Biochemist: What must an antibody do to hold a surface that is half charged helix and half greasy strand? The target is HypA, a nickel-handling protein that helps mature hydrogenases. Numbering runs sequentially along each chain.
Target, HypA: MHELAVTESLLKTATEYALENDAKKVTSLNLLIGTLSGIVDDSVQFYWDMISADTICSQAKLNIERQPAKFKCQSCQTEYALDGELSPCPNCGSVNIRVIAGDEFLLQSIEIEK
Starting antibody, VH then VL: VH: QVQLQESGPGLVKPSETLSLTCTVSGGSSSRSLRRLGWIRQPPGKGLEWIGSIFRSELTYYNPSLKSRVTISVDTSKNQFSLKMNSMTAADTAVYYCARALRQKSKKNLIDLFYAFEYWGQGTLVTVSS VL: QSALTQPPSVSGAPGQRVAISCTGSSANFGRGGNVHWYQQLPRTAPKLLIYGNNKRPSGVPDRFSGSQSGTSASLVITGLQPEDEADYFCQSYVFAERTIVFGTGTKVTVL

This is the structural model for those sequences.
């Protein structure tokens, strides 16, 4: 459900920008999605394939760049990355941490065919 | 040069409907009403986005205002309009129309930015009994 | 509706450097996000100063620069001039909700 609303927003935005440029077709969407966003690639792809059919974006490729999770310990100010699991600060063991990257969802650009 | 000019009443009574228009002129395509938005600013306070229209019927609204706002275009008059129902004293503000950057394709690539490049001078709307 | 957080004011003497922060929620504001900045001189409409994090429109002096890292963006003014005394607003776009959000605003005072 959440992924459907996001995917609808992708289609609307890509279509509007393509039409502004007199495109005949949208061939690619370039996305940045954080690993902590709660957005699953397969769910976005599933909804995209469904809603983009019979549109200017039909069969457009989703190019997904994943932004790794990064944290900052609020106790010792250490910045660190994880492989997707939340853990205490590796320097001091504190659980007082803040996310500084990895929760993004952005459409950065589209590619078109004239 | 694109120019935007807001017009409408400076005074509105509580519970009544505000109607504002924005006239778009200048530039190479002055009759094209695309990527326009309404933004307001209460006296001494910050900017609040009301809503935008991109192309023809594609409109977006601030969720907190959506229930009482209508944004429209009239291409025959080259006008971009705001209608806001049920006005209260909290709606006293300077109302701006603005036009967002057009991102033209470069080698079939279009970068997406939502930034307002051109702004009207704004019009003060006071809600008072 | 949450606004982007900015300091209420900053000040500097002519020729100095000032920086204005803009901090958003982590959901749609981070690396790769696009933050825009507006200058609002007294009794005037906002003027686009920086777009796409760090790009200057034609006519904006190069002493204005922008950057973005994590959940924060920054506008830097070097060589501060008396005419830079104004309010400065950041702006982002929450893509999932198609919502435009402005910062709380920062008054720059030139001493």
């Amino acid at each position: 459900m959440h992924e459907l609303a996001v995917t609808e927003s992708l289609l609307k935005t890509a279509t509007e920008y393509a039409l502004e440029n007199d495109a005949k077709k949208v061939t690619s969407l370039n996305l940045l999605i954080g690993t902590l966003s709660g957005i699953v690639d397969d769910s976005v792809q599933f909804y995209w394939d469904m809603i983009s059919a019979d549109t200017i974006c039909s069969q457009a490729k989703l190019n997904i760049e994943r932004q790794p999770a990064k944290f900052k310990c609020q106790s010792c100010q250490t910045e660190y990355a994880l492989d997707g699991e939340l853990s205490p600060c590796p320097n001091c063991g504190s659980v007082n941490i803040r996310v500084i990257a990895g929760d993004e969802f952005l459409l950065q650009s589209i590619e078109i065919e004239k | 040069q694109v120019q935007l000019q807001e017009s409408g009443p400076g005074l509105v009574k509580p519970s009544e409907t505000l109607s504002l228009t924005c006239t778009v002129s200048g530039g190479s395509s002055s009759r094209s009403l695309r990527r326009l938005g309404w933004i307001r600013q209460p006296p001494g306070k910050g900017l609040e986005w009301i809503g935008s229209i991109f192309r023809s019927e594609l409109t977006y609204y601030n969720p907190s205002l959506k229930s009482r706002v209508t944004i429209s275009v009239d291409t025959s008059k080259n006008q971009f309009s705001l209608k806001m129902n049920s006005m209260t004293a909290a709606d006293t503000a300077v109302y701006y129309c603005a036009r967002a950057l057009r991102q033209k394709s470069k080698k079939n690539l279009i970068d997406l930015f939502y930034a307002f490049e051109y702004w009207g001078q704004g019009t003060l709307v006071t809600v008072s009994s | 509706q949450s606004a982007l957080t900015q300091p209420p004011s900053v000040s500097g003497a002519p020729g100095q450097r000032v920086a204005i922060s803009c901090t958003g929620s982590s959901a749609n504001f981070g690396r790769g996000g696009n933050v825009h900045w507006y200058q609002q001189l007294p009794r005037t409409a906002p003027k686009l100063l920086i777009y796409g994090n760090n790009k200057r429109p034609s006519g904006v002096p190069d002493r204005f620069s922008g950057s973005q890292s994590g959940t924060s963006a920054s506008l830097v003014i070097t060589g501060l001039q008396p005419e830079d005394e104004a309010d400065y607003f950041c702006q982002s776009y929450v893509f999932a909700e198609r919502t435009i959000v402005f910062g709380t605003g920062t008054k720059v005072t030139v001493l």

Structural biologist: It must satisfy both halves at once. The target's helix offers acids E16 and E20 beside K12 and Y17, while its strand from F105 to I112 offers greasy side chains and an exposed backbone. In the starting model, H:R34, H:R35 and H:R102 face E20, CDR-H3 pairs with the strand, and L:F95 covers L10, T13, F105 and L107. All of this, structures and verdicts alike, is a prediction model's opinion, not a bench measurement.

Biochemist: Start in CDR-L1, with L:R31->P / L:G33->H. Is this pair neutral as far as binding goes?

Structural biologist: No, it's predicted to be beneficial, so this mutant becomes the template. L:R31 only grazes L32, Q67, E104 and L106, and L:G33 just reaches L106. In the mutant, P31 rests on Q67 and H33 on E104. A polar histidine plausibly suits an acidic neighbor, but the two mutations can't be separated.

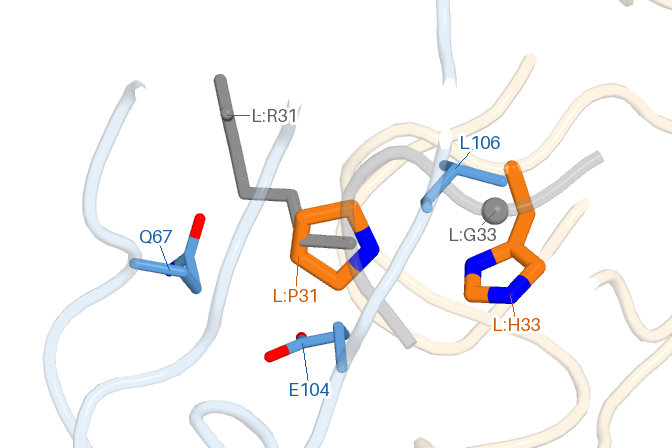
Close-up of L:R31->P / L:G33->H near target residues Q67, E104 and L106, with old side chains gray, new ones orange and the target blue. Each close-up shows one of several predicted models, with close polar atoms joined by dashes; a bond that most other predictions lack is treated as absent in the text.

Biochemist: Between those two sits L:G32. Does L:G32->V raise, lower or preserve binding?

Structural biologist: It lowers it, by a large margin in the prediction, and the template stays. L:G32 lies loosely near L32, L106 and Q108. The model gives no trustworthy placement for the valine mutant, so there are no new contacts to read, and the cause stays open.

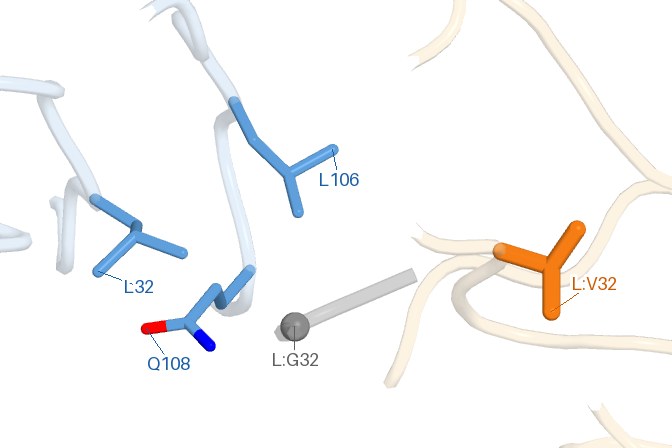
Close-up of L:G32->V, laid onto the earlier design's pose, near target residues L32, L106 and Q108.

Biochemist: Now a claim about CDR-H2 and CDR-L1 together: H:R55->K / L:A27->G is a better binder than the template. Agree or disagree?

Structural biologist: Disagree; it's predicted to bind far worse, and the template is kept. H:R55 lies against E16 and L19 and forms a salt bridge with E20, while L:A27 sits near D103. The mutant's pose is again unreliable. Lysine keeps the positive charge, so lost charge is no ready explanation, and neither mutation can be blamed alone.

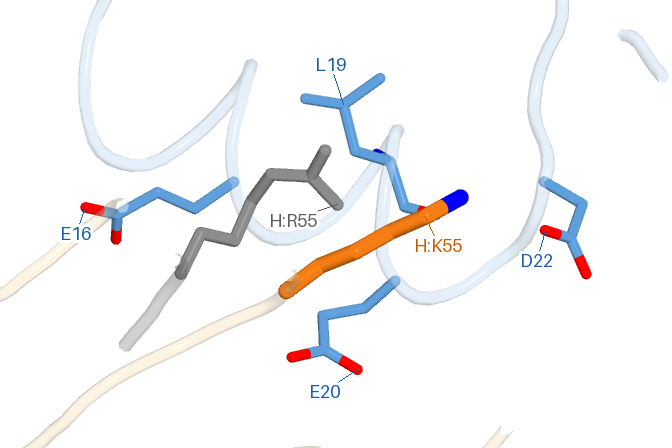
Close-up of H:R55->K near target residues E16, L19, E20 and D22.

Biochemist: What does H:R102->Y / L:F95->V, one mutation in each chain's CDR3, do to binding?

Structural biologist: It weakens binding greatly, by the model's estimate, so the template stands. H:R102 bonds to E20 twice over, through a salt bridge and a hydrogen bond to its backbone. L:F95 covers S9, L10, T13, F105, L106 and L107. The mutant has no dependable pose. Losing a positive charge opposite an acid and a large aromatic over a greasy patch may both hurt, but the shares are unknown.

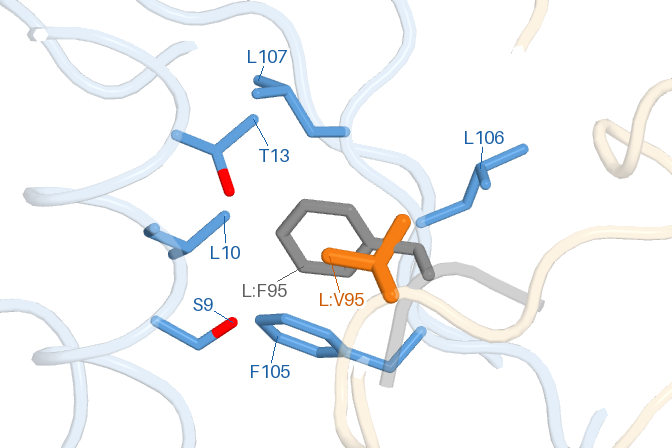
Close-up of L:F95->V near target residues S9, L10, T13, F105, L106 and L107.

Biochemist: After H:S105->A in CDR-H3, does binding go down?

Structural biologist: No, it stays about level in the prediction, and the template is unchanged. The serine's backbone hydrogen bond to N21 survives in alanine. What disappears is its hydrogen bond to K114, along with one from H:Y60 to E16. Presumably the backbone contact matters more here than the hydroxyl.

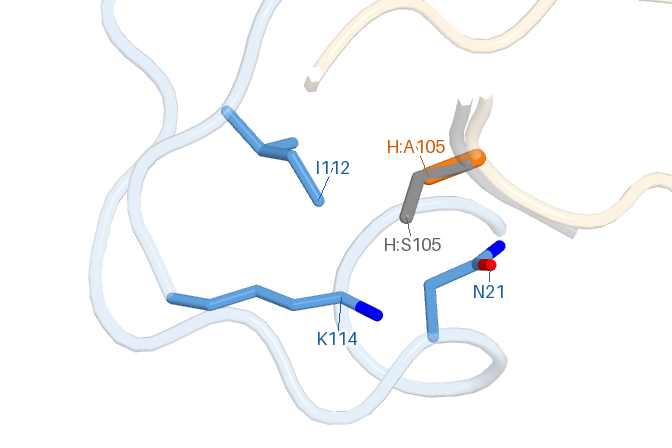
Close-up of H:S105->A near target residues N21, I112 and K114.

Biochemist: Further along CDR-H3, is H:D111->K a neutral change?

Structural biologist: No, it's predicted to be beneficial, and it's carried forward as the new template. The direct contacts hardly explain it: D111 is loosely near Q108 and S109, and K111 merely adds Y17. Elsewhere, L:P31 now also touches A101, and L:T71 hydrogen-bonds to R98. Perhaps a positive charge simply suits this acid-bearing site better than a negative one.

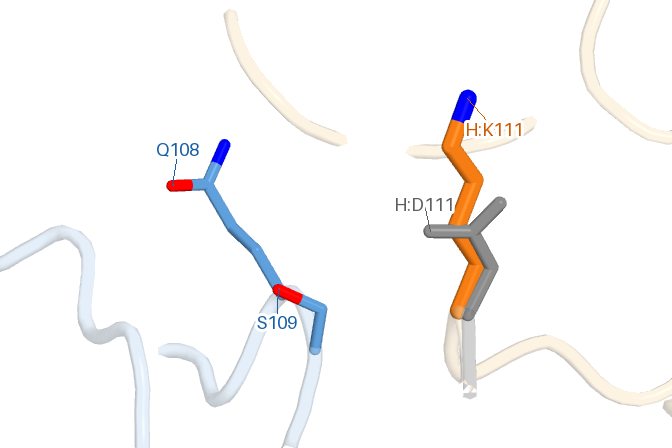
Close-up of H:D111->K near target residues Q108 and S109.

Biochemist: Take H:R55->I / H:L112->I, in CDR-H2 and CDR-H3. Does it raise, lower or preserve binding?

Structural biologist: It raises it, according to the model, and this mutant is the next template. H:R55 gives up its salt bridge with E20 and its contact with L19; I55 lies against E16 and E20 instead. At 112, isoleucine keeps leucine's contacts with Y17, L107 and S109, adds Q108 and I110, and retains the backbone pairing with Q108. That broader greasy contact may help, though the gain belongs to the pair.

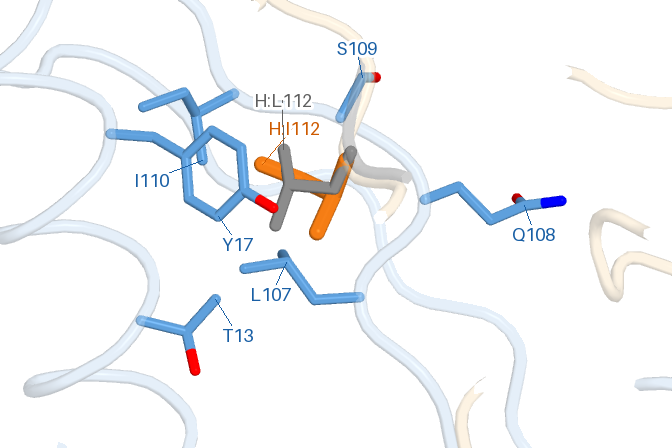
Close-up of H:L112->I near target residues T13, Y17, L107, Q108, S109 and I110.

Biochemist: Claim: the CDR-H2 mutant H:T59->I binds better than the template. Agree or disagree?

Structural biologist: Disagree; it's predicted to be about equal, so the template stays. Neither threonine nor isoleucine holds any steady contact with the target, which probably explains the indifference.

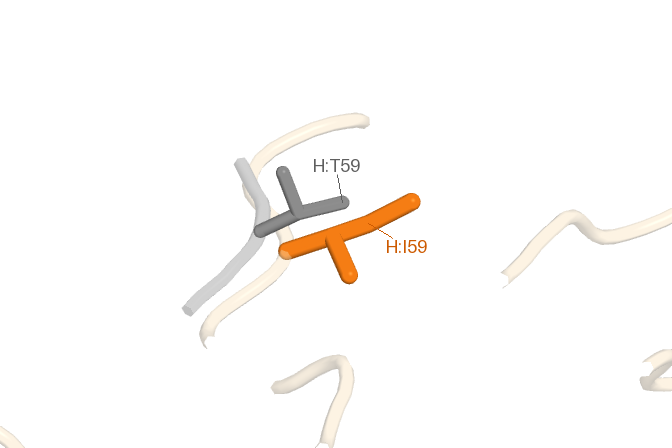
Close-up of H:T59->I, with no target residue close enough to be drawn.

Biochemist: What about a different residue there, plus one in CDR-H3: what does H:T59->D / H:L109->S do?

Structural biologist: Nothing notable; predicted binding holds steady and the template remains. D59 only comes near K12. The binder's L109 rests on the target's S109 and E111, whereas its serine replacement hydrogen-bonds to E111. L:R98 gains contact with S9 and K12, while H:I112 loses I110. The polar contact may make up for the lost greasy one.

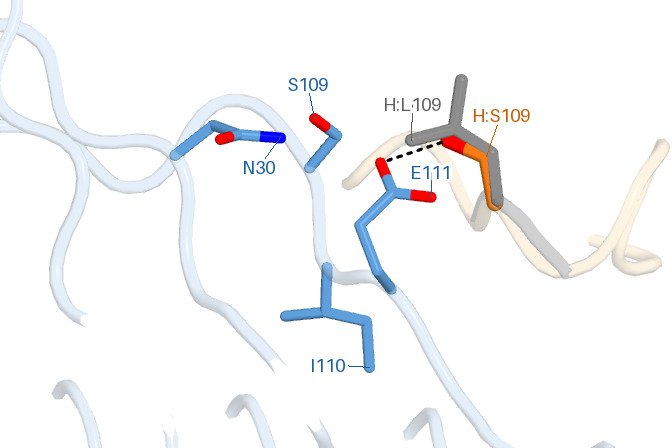
Close-up of H:L109->S near target residues N30, S109, I110 and E111.

Biochemist: And if both positions stay greasy, as in H:L58->V / H:L109->I, is the binding going down?

Structural biologist: No, it stays level in the prediction, with no change of template. In CDR-H2, L58 sits against K12 and E16, and the smaller V58 only brushes them. In CDR-H3, I109 is left with loose contacts to S109, I110 and E111. L:P31 also loses Q67. These contacts look thinner, yet the model registers no cost, so they are probably peripheral.

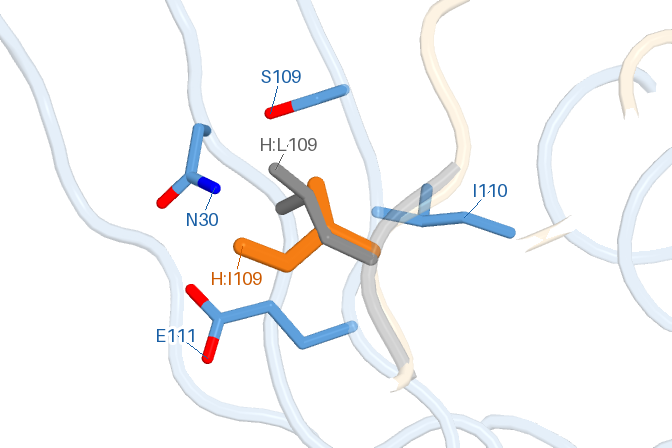
Close-up of H:L109->I near target residues N30, S109, I110 and E111.

Biochemist: H:Y60 in CDR-H2 touches K12 and hydrogen-bonds to E16. Is H:Y60->F neutral?

Structural biologist: Yes, neutral by prediction, and the template holds. F60 loses both of those contacts. In exchange, H:Y114 settles against Y17, and the backbone of L:F95 hydrogen-bonds to S9. Those gains may offset the loss.

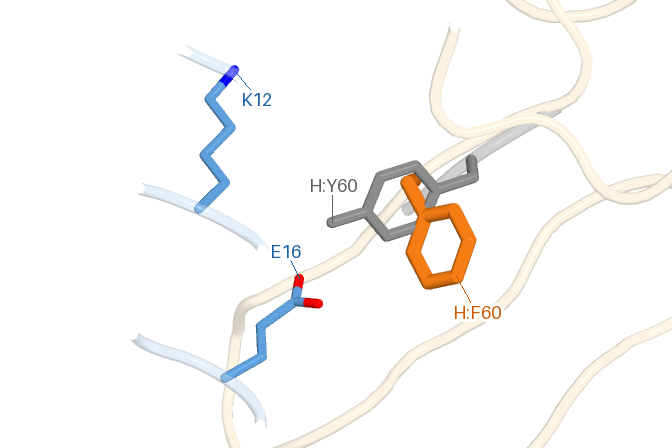
Close-up of H:Y60->F near target residues K12 and E16.

Biochemist: Does H:F54->Y, also in CDR-H2, raise, lower or preserve binding?

Structural biologist: It preserves it, as modelled, and the template stays put. F54 lies on E16; Y54 does too, and also reaches Y17 and E20. The aromatic ring is kept, which may be why little changes, but the additional contacts bring no predicted gain.

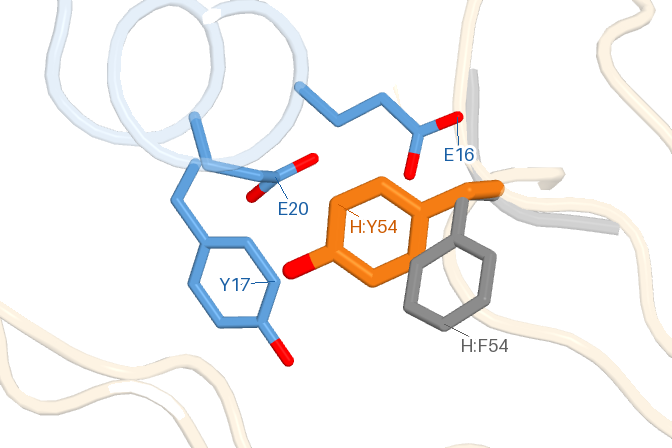
Close-up of H:F54->Y near target residues E16, Y17 and E20.

Biochemist: Now the arginines facing E20. Claim: H:R35->E / H:R102->G, in CDR-H1 and CDR-H3, beats the template. Agree or disagree?

Structural biologist: Disagree; it's predicted to bind far worse, and the template survives. Both arginines form salt bridges with E20. E35 hydrogen-bonds to Y17 instead, and G102 holds nothing steadily. The whole pose shifts, costing H:F54 and H:Y60 their contacts with E16 and the binder's L109 its contact with the target's S109. Removing two positive charges and adding a negative one near E20 likely hurts, though the pair can't be split.

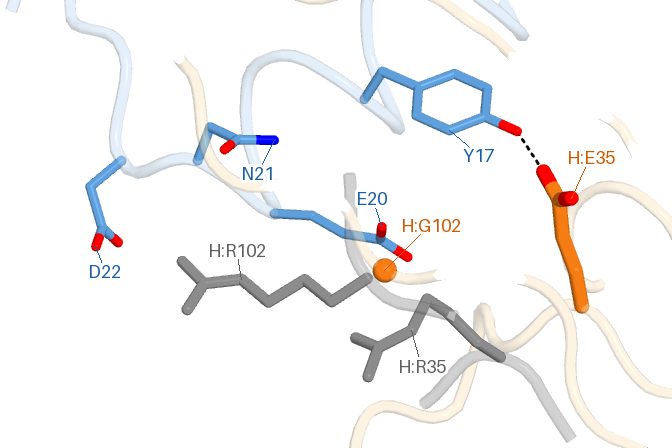
Close-up of H:R102->G / H:R35->E near target residues Y17, E20, N21 and D22.

Biochemist: What does H:F54->S / H:I112->N, trading two greasy side chains for polar ones, do to binding?

Structural biologist: It weakens it, in the model's view, so the template is retained. S54 hydrogen-bonds to E16, as H:S56 now does. N112 keeps Y17, L107 and the backbone pairing with Q108, and gains hydrogen bonds to Y17 and the backbone of L107, but its packing against Q108, S109 and I110 goes. H:R102 also loses its salt bridge with E20. New hydrogen bonds apparently don't repay the lost greasy contact, whichever mutation matters more.

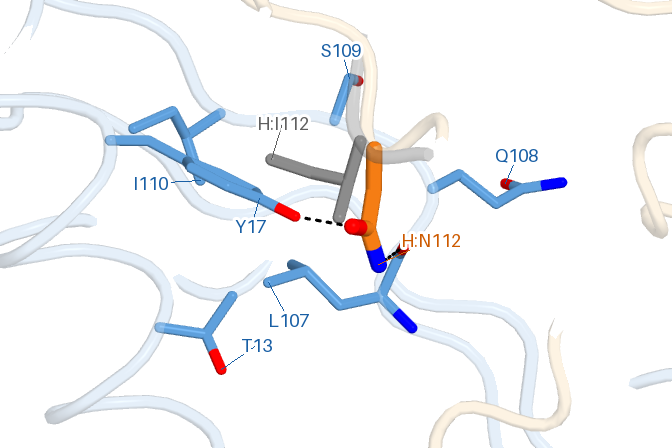
Close-up of H:I112->N near target residues T13, Y17, L107, Q108, S109 and I110.

Biochemist: With H:Y60->D / L:G30->N, in CDR-H2 and CDR-L1, is the binding going down?

Structural biologist: No, it's predicted to stay level, and the template doesn't change. D60 drops the contacts with K12 and E16, and N30 has nothing steady where glycine grazed E104. The H:R102 salt bridge with E20 goes too, but H:R34 now lies against E20 and H:S56 hydrogen-bonds to E16. Such substitutes may keep the balance.

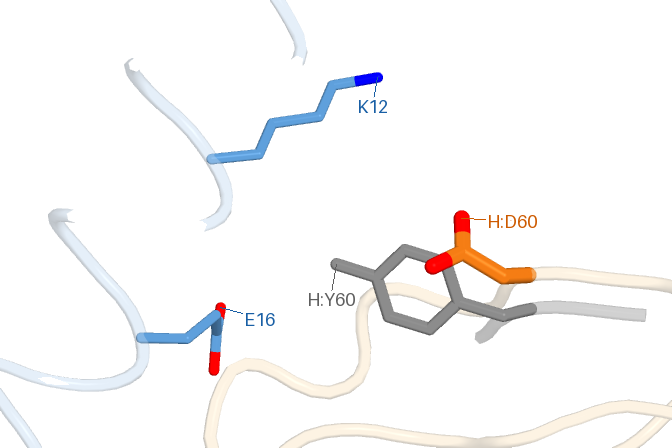
Close-up of H:Y60->D near target residues K12 and E16.

Biochemist: Is H:I110->L / L:P31->I, in CDR-H3 and CDR-L1, a neutral change?

Structural biologist: No, it's detrimental, and heavily so in the prediction; the template stays. Oddly, L110 keeps every contact of I110: Y17, N21, I112 and the backbone pairing with the target's own I110. I31 loses Q67 and A101. Nearby, H:Q103 lets go of Y17 and N21, and H:R102 loses its hydrogen bond to E20's backbone. These losses fit a weaker interface but don't fully explain so large a drop.

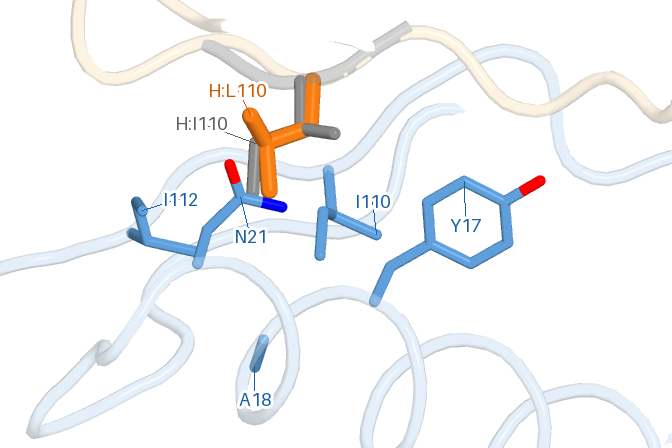
Close-up of H:I110->L near target residues Y17, A18, N21, I110 and I112.

Biochemist: Back to the CDR-L1 glycine, with an aromatic this time. Does L:G32->Y raise, lower or preserve binding?

Structural biologist: It preserves it, by prediction, and the template is kept. Y32 lies on L32 and Q67 and hydrogen-bonds to Q67, while L:P31 loses Q67 and A101. One set of contacts seems to replace the other. Since bulky tyrosine is tolerated, size alone can't explain valine's poor showing here.

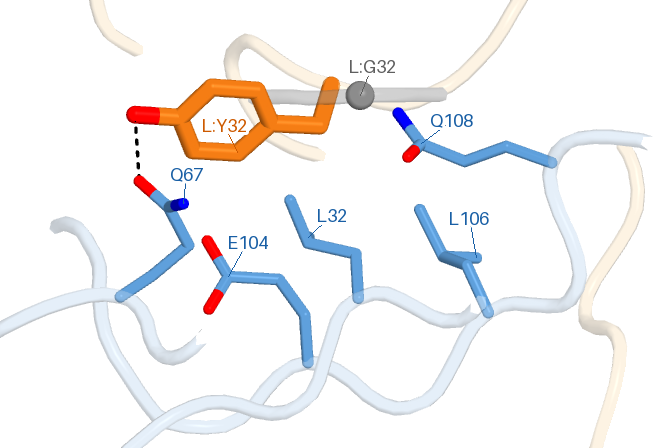
Close-up of L:G32->Y near target residues L32, Q67, E104, L106 and Q108.

Biochemist: Which design is the overall best, then?

Structural biologist: The template set by H:R55->I / H:L112->I, which also carries L:R31->P, L:G33->H and H:D111->K. It's predicted to bind far better than the starting antibody.
Best design, VH then VL: VH: QVQLQESGPGLVKPSETLSLTCTVSGGSSSRSLRRLGWIRQPPGKGLEWIGSIFISELTYYNPSLKSRVTISVDTSKNQFSLKMNSMTAADTAVYYCARALRQKSKKNLIKIFYAFEYWGQGTLVTVSS VL: QSALTQPPSVSGAPGQRVAISCTGSSANFGPGHNVHWYQQLPRTAPKLLIYGNNKRPSGVPDRFSGSQSGTSASLVITGLQPEDEADYFCQSYVFAERTIVFGTGTKVTVL

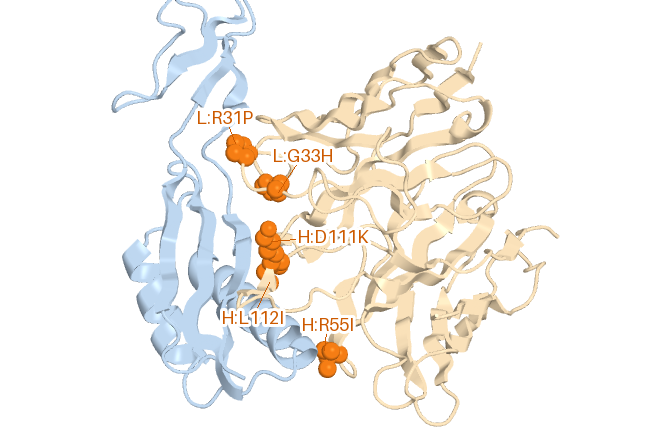
The whole final complex, with the target pale blue, the binder pale orange and the side chains that differ from the start shown as orange spheres.

Biochemist: So what does this target want from a binder?

Structural biologist: The predictions favor positive charge facing E20, from H:R34, H:R35 and H:R102. Avoid stripping it away or adding an acid there, though the losses at 35 and 102 came only in combinations, and one mutant held level without the R102 salt bridge. Lysine is favored over aspartate at H:111, and that mutation was tested alone.

Against the strand, keep H:112 greasy, with isoleucine in the best design, and leave H:I110 and L:F95 as they are; changes at all three fared badly only alongside other mutations. At H:54, phenylalanine and tyrosine do equally well. H:55 accepts isoleucine, so a salt bridge isn't essential there.

In CDR-L1, proline at 31 and histidine at 33 arrived together and work as a pair. At L:32, glycine or tyrosine is fine, but valine is best avoided. H:59, H:60, H:105 and H:109 look forgiving, so they are better places to adjust other properties than to seek affinity.